# Substitutions in an antibody Fv against acyl carrier protein

The target is acyl carrier protein from Owenweeksia hongkongensis: MSPAEVSEELLKFIQENLVDASLELTSKTDLHNVAGIDSMAMVEIILFIERKFGVSFSDDELNPKIFISVEVLSEAVLTHD

The starting Fv, numbered sequentially along its heavy (H:) and light (L:) chains, is: VH: QVQLVQSGAEVKKPGSSVKVSCKASGGSFYLLVISWVRQAPGQGLEWMGWILIILDKTNYAQKFQGRVIITADESSNTAYMELNSLKSEDTAVYYCAKEDKLEVQEDSTNSALVMDIWGQGTMVTVSS VL: DIVLTQTPLSLPVSLGDQASISCRSSQSLLFSKGKTNLHWYLQKPGQSPKLLIYKVSNRASGVPDRFSGSGSGTDFTLKISRVEAEDLGVYFCSQYRYGKPFTFGAGTKLELK

Modelled complex:
Amino acid sequence: MSPAEVSEELLKFIQENLVDASLELTSKTDLHNVAGIDSMAMVEIILFIERKFGVSFSDDELNPKIFISVEVLSEAVLTHD
Amino acid sequence: QVQLVQSGAEVKKPGSSVKVSCKASGGSFYLLVISWVRQAPGQGLEWMGWILIILDKTNYAQKFQGRVIITADESSNTAYMELNSLKSEDTAVYYCAKEDKLEVQEDSTNSALVMDIWGQGTMVTVSS
Amino acid sequence: DIVLTQTPLSLPVSLGDQASISCRSSQSLLFSKGKTNLHWYLQKPGQSPKLLIYKVSNRASGVPDRFSGSGSGTDFTLKISRVEAEDLGVYFCSQYRYGKPFTFGAGTKLELK
Repeated sequence: MSPAEVSEELLKFIQENLVDASLELTSKTDLHNVAGIDSMAMVEIILFIERKFGVSFSDDELNPKIFISVEVLSEAVLTHD
Repeated sequence: QVQLVQSGAEVKKPGSSVKVSCKASGGSFYLLVISWVRQAPGQGLEWMGWILIILDKTNYAQKFQGRVIITADESSNTAYMELNSLKSEDTAVYYCAKEDKLEVQEDSTNSALVMDIWGQGTMVTVSS
Repeated sequence: DIVLTQTPLSLPVSLGDQASISCRSSQSLLFSKGKTNLHWYLQKPGQSPKLLIYKVSNRASGVPDRFSGSGSGTDFTLKISRVEAEDLGVYFCSQYRYGKPFTFGAGTKLELK
């Protein structure tokens, strides 16, 4: 998986399902303060990641910092073994 | 098929507390989102809050902030709602309900944030 | 908070009638790609609420096709093409937008004339 491929899939999923129609999401958009991503939406993103990329985060890895932006989240997915 | 079974009816005095249980069966408990909704006699539905069990995170309606505590116990597959400082206007049927995805079969996980399975309700009567 | 206003609050009908219930939102519920978390529940007398319609127009499992939902933005409608006795009860709309509280409409009681 390339960084661009992971980021593109995450942007598509979040843009299509989890954010206000008026918002134009980019990989740098602040997911909490601008996009309105809450804990419920984070669970949806975690489940999508597991299904799409085969990556399961442990409880220790589930923290707000990896959900700052799609850019940061994509790196967390790519560096996960 | 997840099922939600709630604890029995309770009669309480003003100023006391009530803790209603909601036992889940037939699914992966830690993946559930459990909401609590109440309904006063002859009235509509009032959302109180939810718990996202996997993250152990709660979100409460402003009206109940400071009086409601929602918790979950993974060892018993049971969610709880505790309401403190009870008043007569807290007399209601209290429901637990879970979110489920009616279209979970697809790659696109689309949580509709619907309460598709409801417990049977717990009548809580607050009277002096 | 997003306020949902249902009209009418009481809807007397005869069996076989067409029925229509409105739910109006204080803010647009339009999400990306036209998605909207606006749902309908039916609560029959003495029972827990039961999901009827999700995301505006999708019938929940086991819901007859005489029920249909429509709408966009702030205005939503539930229609029953031919009311049957099992359809009597109180209908609630609900909404959720990520980052905001869950809310319900006040309900519409569908009852016999």

All structures and binding effects described here are computed, with nothing measured.

## 1. H:L113->V/L:F31->L

Does H:L113->V/L:F31->L make the binder–target association less stable? Yes, the predicted association weakens, so the starting design remains the reference, the best so far.

Both substitutions shrink a hydrophobic side chain, in CDR-H3 and CDR-L1 respectively. Neither design settles reliably on the target, so contacts cannot explain the decline.

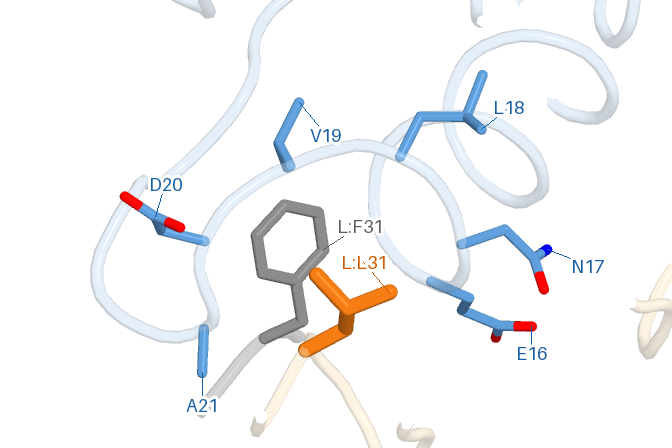
L:F31->L near target residues E16 to A21, with the old side chain gray, the new one orange and the target's residues blue. Here and below, any dashes link polar atoms that lie close in one sampled model; the text counts only contacts that most of the models share.

## 2. H:S111->T/L:L30->V

Compared with the reference, does H:S111->T/L:L30->V improve binding? No, computed binding declines.

Threonine adds a methyl group in CDR-H3, and valine shortens a CDR-L1 side chain. The binder's placement is still uncertain, leaving the cause unknown, and the pair is dropped.

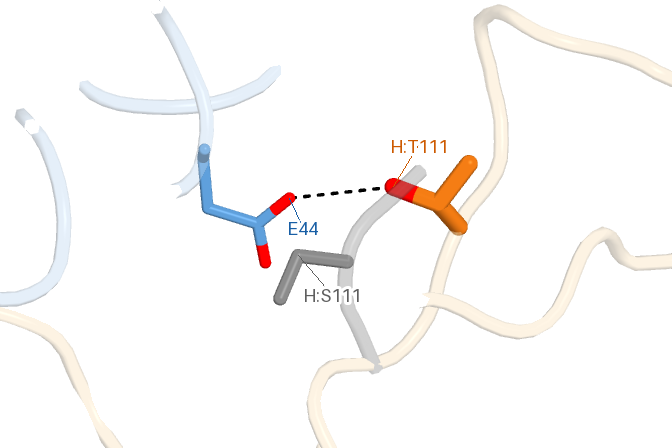
H:S111->T near target E44, with the old binder laid onto the new pose.

## 3. H:V33->I/H:S111->D

Were the binder to carry H:V33->I/H:S111->D, how would it fare? It is predicted to be on par with the reference, which stays.

Isoleucine adds bulk to CDR-H1 and aspartate a negative charge to CDR-H3. Without a dependable binding geometry, neither can be assigned a partner on the target.

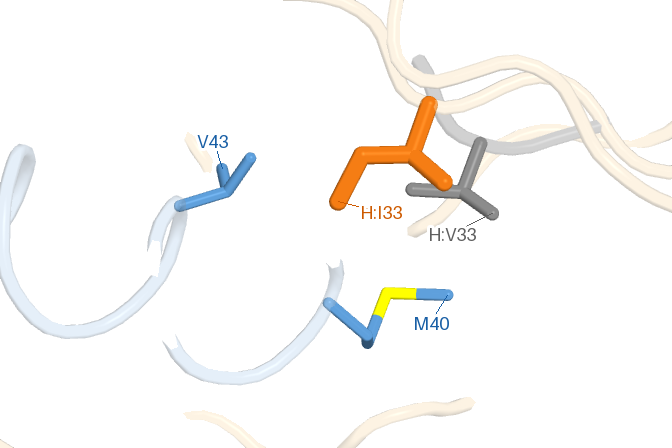
H:V33->I beside target M40 and V43.

## 4. H:L52->V/H:L55->F

Should H:L52->V/H:L55->F be considered a gain-of-binding variant? Yes, it gains predicted binding and becomes the reference.

With these CDR-H2 substitutions, the binder takes up a well-defined position for the first time. H:V52 rests against target S39, while H:F55 lies among target M42, I46, P64 and F67. A broad aromatic ring plausibly suits that hydrophobic patch, and the shorter valine may let the loop approach it. Because they arrive together, neither can take sole credit.

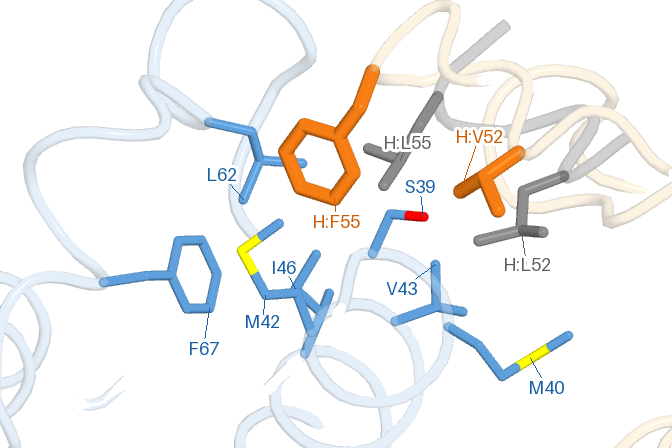
H:L52->V/H:L55->F among target S39, M40, M42, V43, I46, L62 and F67.

## 5. H:S111->L/L:S32->H

Is this binder improved by H:S111->L/L:S32->H? It appears not; modelled binding worsens, and both serines stay.

H:S111 only grazes target E44, whereas leucine reaches target F13 and F48. L:H32 keeps the serine's hydrogen bond to the target Q15 backbone. Elsewhere, H:E103 gains a salt bridge to target R51, but H:A112 loses its backbone hydrogen bond to target E44, and L:F31 leaves target L18 and V19. The added bulk may buy new contacts at the cost of displacing its neighbours.

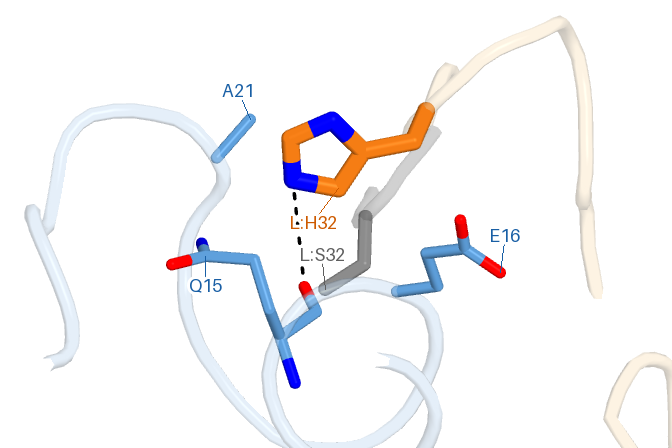
L:S32->H near target Q15, E16 and A21, with the old binder laid onto the new pose.

## 6. L:F31->L/L:Y98->L

Is binding diminished in the L:F31->L/L:Y98->L variant? No, predicted binding is about the same, and the reference stands.

L:F31 lies along target L18, V19 and D20, while its replacement meets N17. In CDR-L3, position 98 trades target L18, M40 and A41 for G36 and I37. Both leucines find alternative packing, which may offset the loss of the rings.

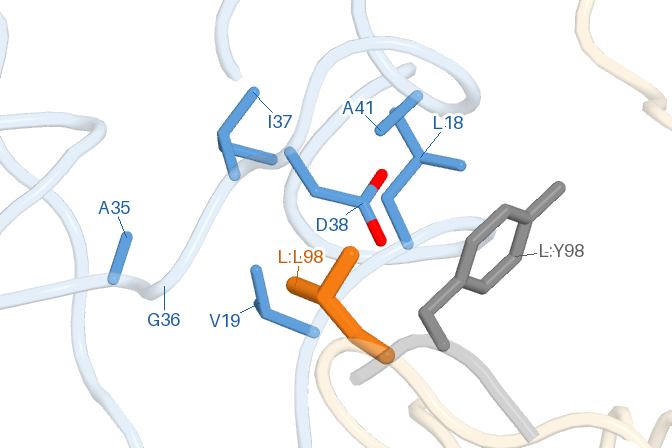
L:Y98->L with target L18, G36, I37, D38 and A41.

## 7. H:Y30->R/L:K55->L

Does H:Y30->R/L:K55->L destabilize the complex? No, the computed association becomes more stable, and both substitutions are carried forward.

In CDR-H1, arginine preserves the tyrosine's hydrogen bond to the target F57 backbone and its packing against D59, then adds a salt bridge to that aspartate. H:K101 also gains contact with target L47, and H:E103 pairs with target R51. Position 55 in CDR-L2 has no lasting target contact before or after. Charge pairing is therefore the likelier explanation, though it is not tested alone.

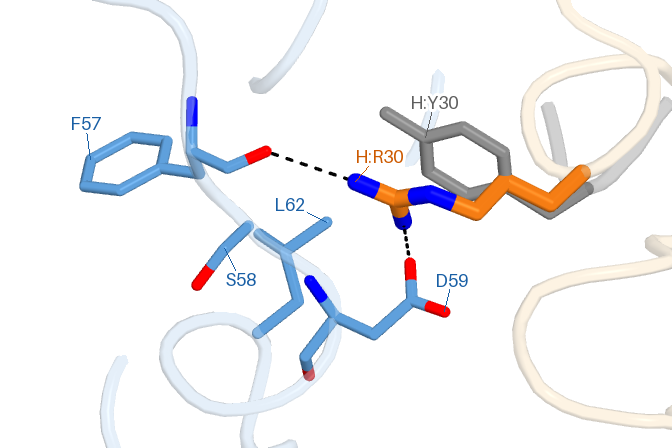
H:Y30->R beside target F57, S58, D59 and L62.

## 8. H:S111->N/L:Y98->K

Does the H:S111->N/L:Y98->K version bind better than the reference? No, predicted binding declines sharply, and the variant is discarded.

L:Y98 sits against target L18, A41 and E44 and hydrogen-bonds to E44. Lysine instead bonds to the backbone of target L18 and G36, forming no salt bridge despite its charge. H:N111, like serine, only brushes the target, while H:E106 loses its backbone hydrogen bond to target R51. Losing the tyrosine's contacts may hurt, but leucine there was tolerated in variant 6, so an unpaired charge or the asparagine could also be responsible.

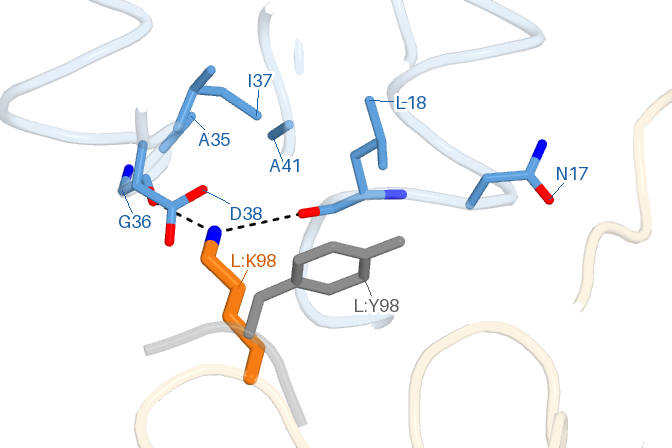
L:Y98->K with target N17, L18, G36, D38 and A41.

## 9. H:L113->R/L:G99->Y

How would a binder carrying H:L113->R/L:G99->Y fare? It is expected to do far worse than the reference, which is retained.

H:L113 nestles against target M40 and E44. Arginine keeps both contacts and adds a salt bridge to E44, yet other heavy-chain contacts with target I46, L47 and R51 disappear. L:Y99 hardly engages the target more than glycine does. A long, charged side chain may fit poorly beside the methionine, or replacing glycine may strain CDR-L3. Either way, a new salt bridge does not guarantee a better design.

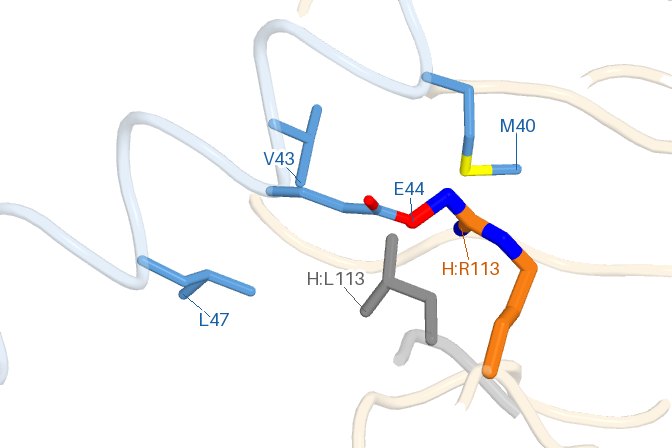
H:L113->R among target M40, V43, E44 and L47.

## 10. H:L113->I/L:S32->G

Does H:L113->I/L:S32->G count as a gain-of-binding variant? No, the modelled effect is neutral, and the reference is unchanged.

Isoleucine covers target M40 and E44 as leucine does. Glycine gives up the serine's hydrogen bond to the target N17 backbone, but main-chain bonds form from L:G32 to target V19 and from L:K33 to target E16. CDR-L1 seems able to compensate through its backbone.

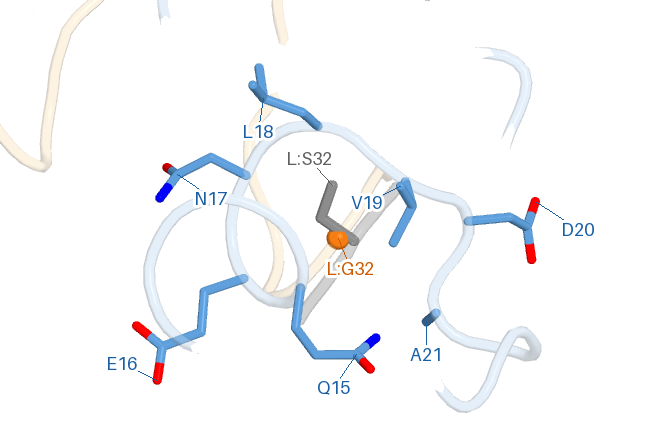
L:S32->G alongside target residues Q15 to A21.

## 11. H:S108->R

Does H:S108->R improve the binder? It appears not; predicted binding worsens, so serine stays.

In CDR-H3, H:S108 lies against target F48 and R51. Arginine loses this packing and puts a positive charge near R51. Nearby, H:E106 loses its backbone hydrogen bond to target R51, and H:T109 leaves target F48. This lone substitution accounts for the decline, probably through charge repulsion and excess length.

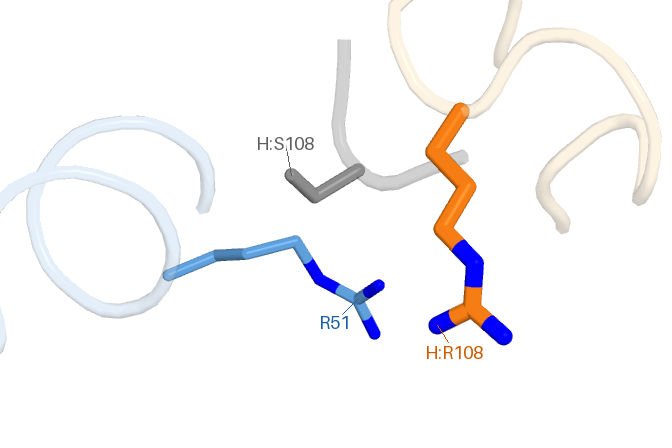
H:S108->R near target R51, with the old binder laid onto the new pose.

## 12. L:S32->A

Is binding diminished by L:S32->A? No, it is computed to be undiminished, though no better, so the reference holds.

Alanine lacks the hydroxyl that bonds to the target N17 backbone, but it fits against E16 and N17. As in the glycine variant, L:K33 gains a main-chain hydrogen bond with target E16. The hydroxyl thus looks dispensable.

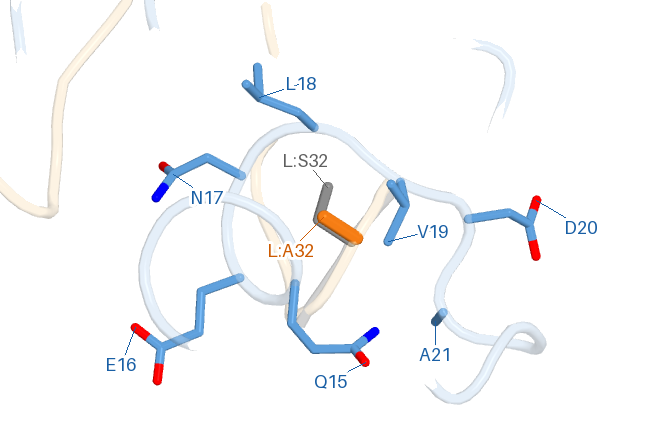
L:S32->A alongside target residues Q15 to A21.

## 13. L:F31->Y

Does L:F31->Y make the association less stable? No, it is predicted to become more stable, making this variant the reference.

The ring stays on target L18 and V19 and exchanges D20 for N17. Around it, L:S32 moves its hydrogen bond from the target N17 backbone to that of Q15, and L:K33 bonds to the target E16 backbone. Only a hydroxyl has been added, and it shows no hydrogen bond of its own here. The benefit may come from reseating CDR-L1 on this partly polar surface.

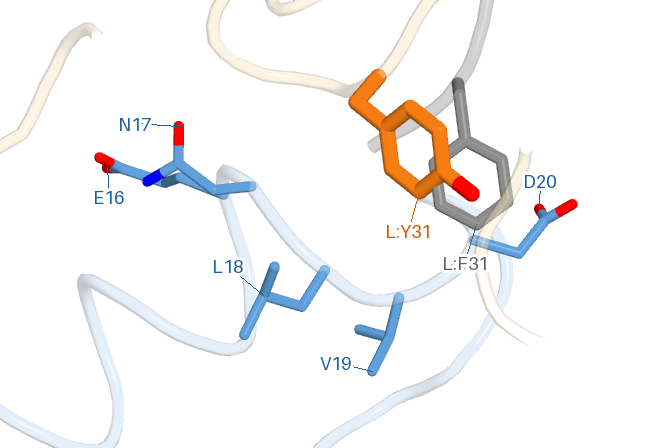
L:F31->Y alongside target residues E16 to D20.

## 14. H:S108->P/L:Y98->R

Relative to the reference, does H:S108->P/L:Y98->R improve binding? Yes, computed binding improves, and both substitutions are kept.

L:R98 replaces the tyrosine's hydrogen bond to target E44 with salt bridges to D38 and E44, while bonding to the L18 backbone and staying against A41. Its broad guanidinium group apparently spans acids that the lysine of variant 8 does not engage.

H:S108 touches only target R51 in the outgoing reference, whereas proline also meets F48. Proline brings no charge to repel R51 and may stiffen CDR-H3. The contributions of the two substitutions cannot be separated.

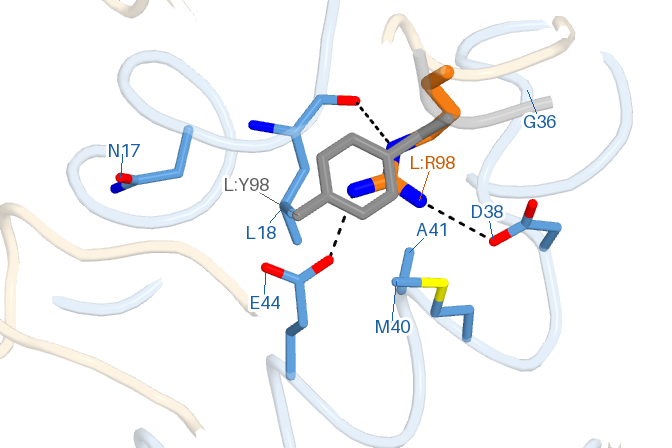
L:Y98->R with target L18, D38, M40, A41 and E44.

## 15. H:K57->T/L:G34->R

Were the binder given H:K57->T/L:G34->R, how would it compare? The prediction puts it level with the reference, so neither substitution is adopted.

In CDR-H2, threonine swaps the lysine's packing against target S39 for a hydrogen bond to it, apparently an even trade. L:R34 merely skims target E16 from a position where glycine has no stable contact, so its charge probably adds little.

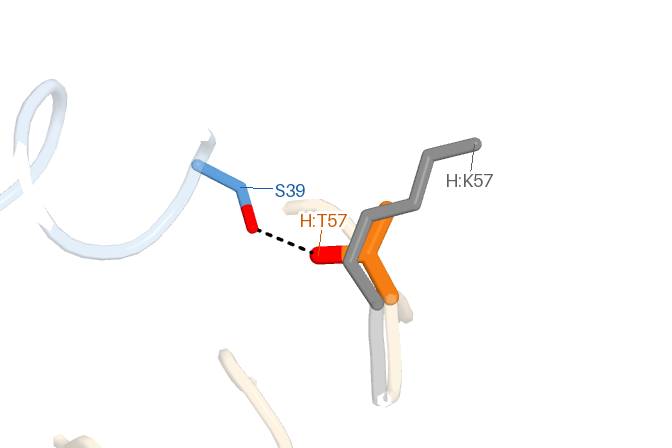
H:K57->T beside target S39.

## 16. H:R30->N/H:S111->W

Is H:R30->N/H:S111->W a gain-of-binding variant? No, it suffers a large loss of predicted binding and is set aside.

Asparagine reduces the salt bridge with target D59 to a hydrogen bond. Tryptophan loses the H:S111 backbone bond to target N17 and spreads over F13, E44, L47 and F48. It seems to evict H:K101, which leaves target L47 and F48 and ends up near the like-charged R51. Either substitution could contribute to the loss.

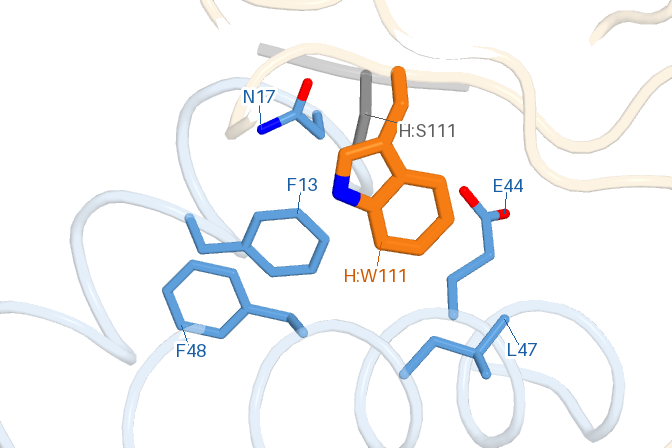
H:S111->W among target F13, N17, E44, L47 and F48.

## 17. H:I54->V

Is the binder improved by H:I54->V? It appears not; modelled binding hardly changes, and isoleucine remains.

This CDR-H2 isoleucine leans on target L62, while the shorter valine makes only glancing contact with V43 and L62. That bit of packing seems to contribute little.

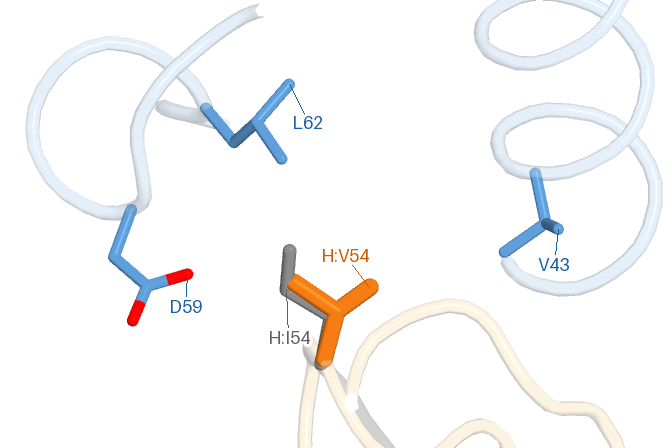
H:I54->V near target V43, D59 and L62.

## 18. H:K57->T/H:S111->T

Is binding diminished in the H:K57->T/H:S111->T variant? Yes, predicted binding is diminished, and the reference stays.

H:T57 keeps contact with target S39 and adds a hydrogen bond. H:T111 loses the serine's backbone bond to target N17, while H:K101 leaves target F48, and L:Y96 and L:F102 leave target M40. Since H:K57->T belongs to a neutral pair in variant 15, suspicion falls on position 111, where a branched side chain may disturb CDR-H3.

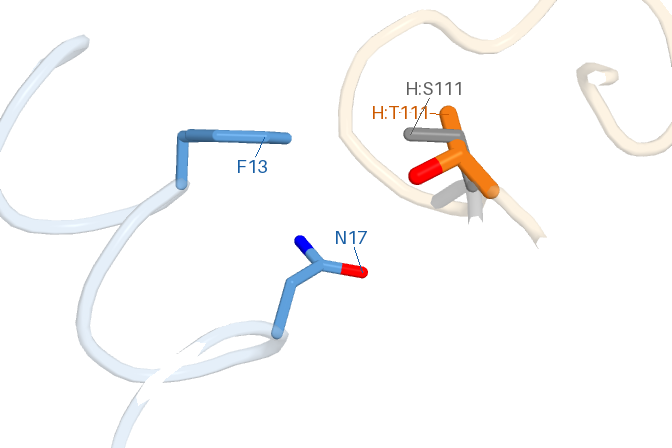
H:S111->T beside target F13 and N17.

## What this target wants from a binder

The best design is variant 14, predicted to bind far better than the start: VH: QVQLVQSGAEVKKPGSSVKVSCKASGGSFRLLVISWVRQAPGQGLEWMGWIVIIFDKTNYAQKFQGRVIITADESSNTAYMELNSLKSEDTAVYYCAKEDKLEVQEDPTNSALVMDIWGQGTMVTVSS VL: DIVLTQTPLSLPVSLGDQASISCRSSQSLLYSKGKTNLHWYLQKPGQSPKLLIYLVSNRASGVPDRFSGSGSGTDFTLKISRVEAEDLGVYFCSQYRRGKPFTFGAGTKLELK

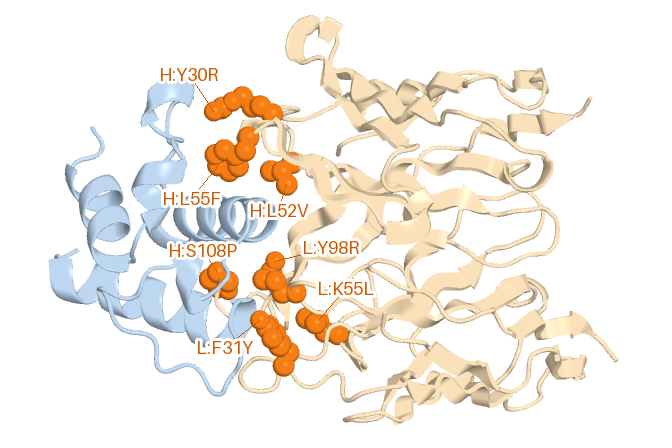
The whole final complex, with the target pale blue, the binder pale orange and side chains that differ from the start as orange spheres.

This design carries H:Y30->R/H:L52->V/H:L55->F/H:S108->P/L:F31->Y/L:K55->L/L:Y98->R, and its interface is modelled with confidence. Of these substitutions, only L:F31->Y is tested alone.

The predictions favor hydrophobic cover for the target's helical surface: an aromatic H:F55 on target M42, I46 and P64, and H:W50, H:V52, H:L113, L:Y96 and L:F102 around target M40. They also favor matched charges, with H:R30 at target D59, L:R98 between target D38 and E44, and H:E103 at target R51. A compact, uncharged H:P108 suits target F48 and R51. L:Y31 suits the target loop from V19 to A21, and the adjacent L:S32 can give way to another small residue.

The predictions argue against arginine at H:108, facing target R51. More tentatively, because the evidence comes from pairs, they disfavor arginine at H:113, tyrosine at L:99 and lysine at L:98. They also favor keeping H:S111: once the binder has a defined position, every variant that enlarges this residue fares worse, even when the new side chain touches more of the target.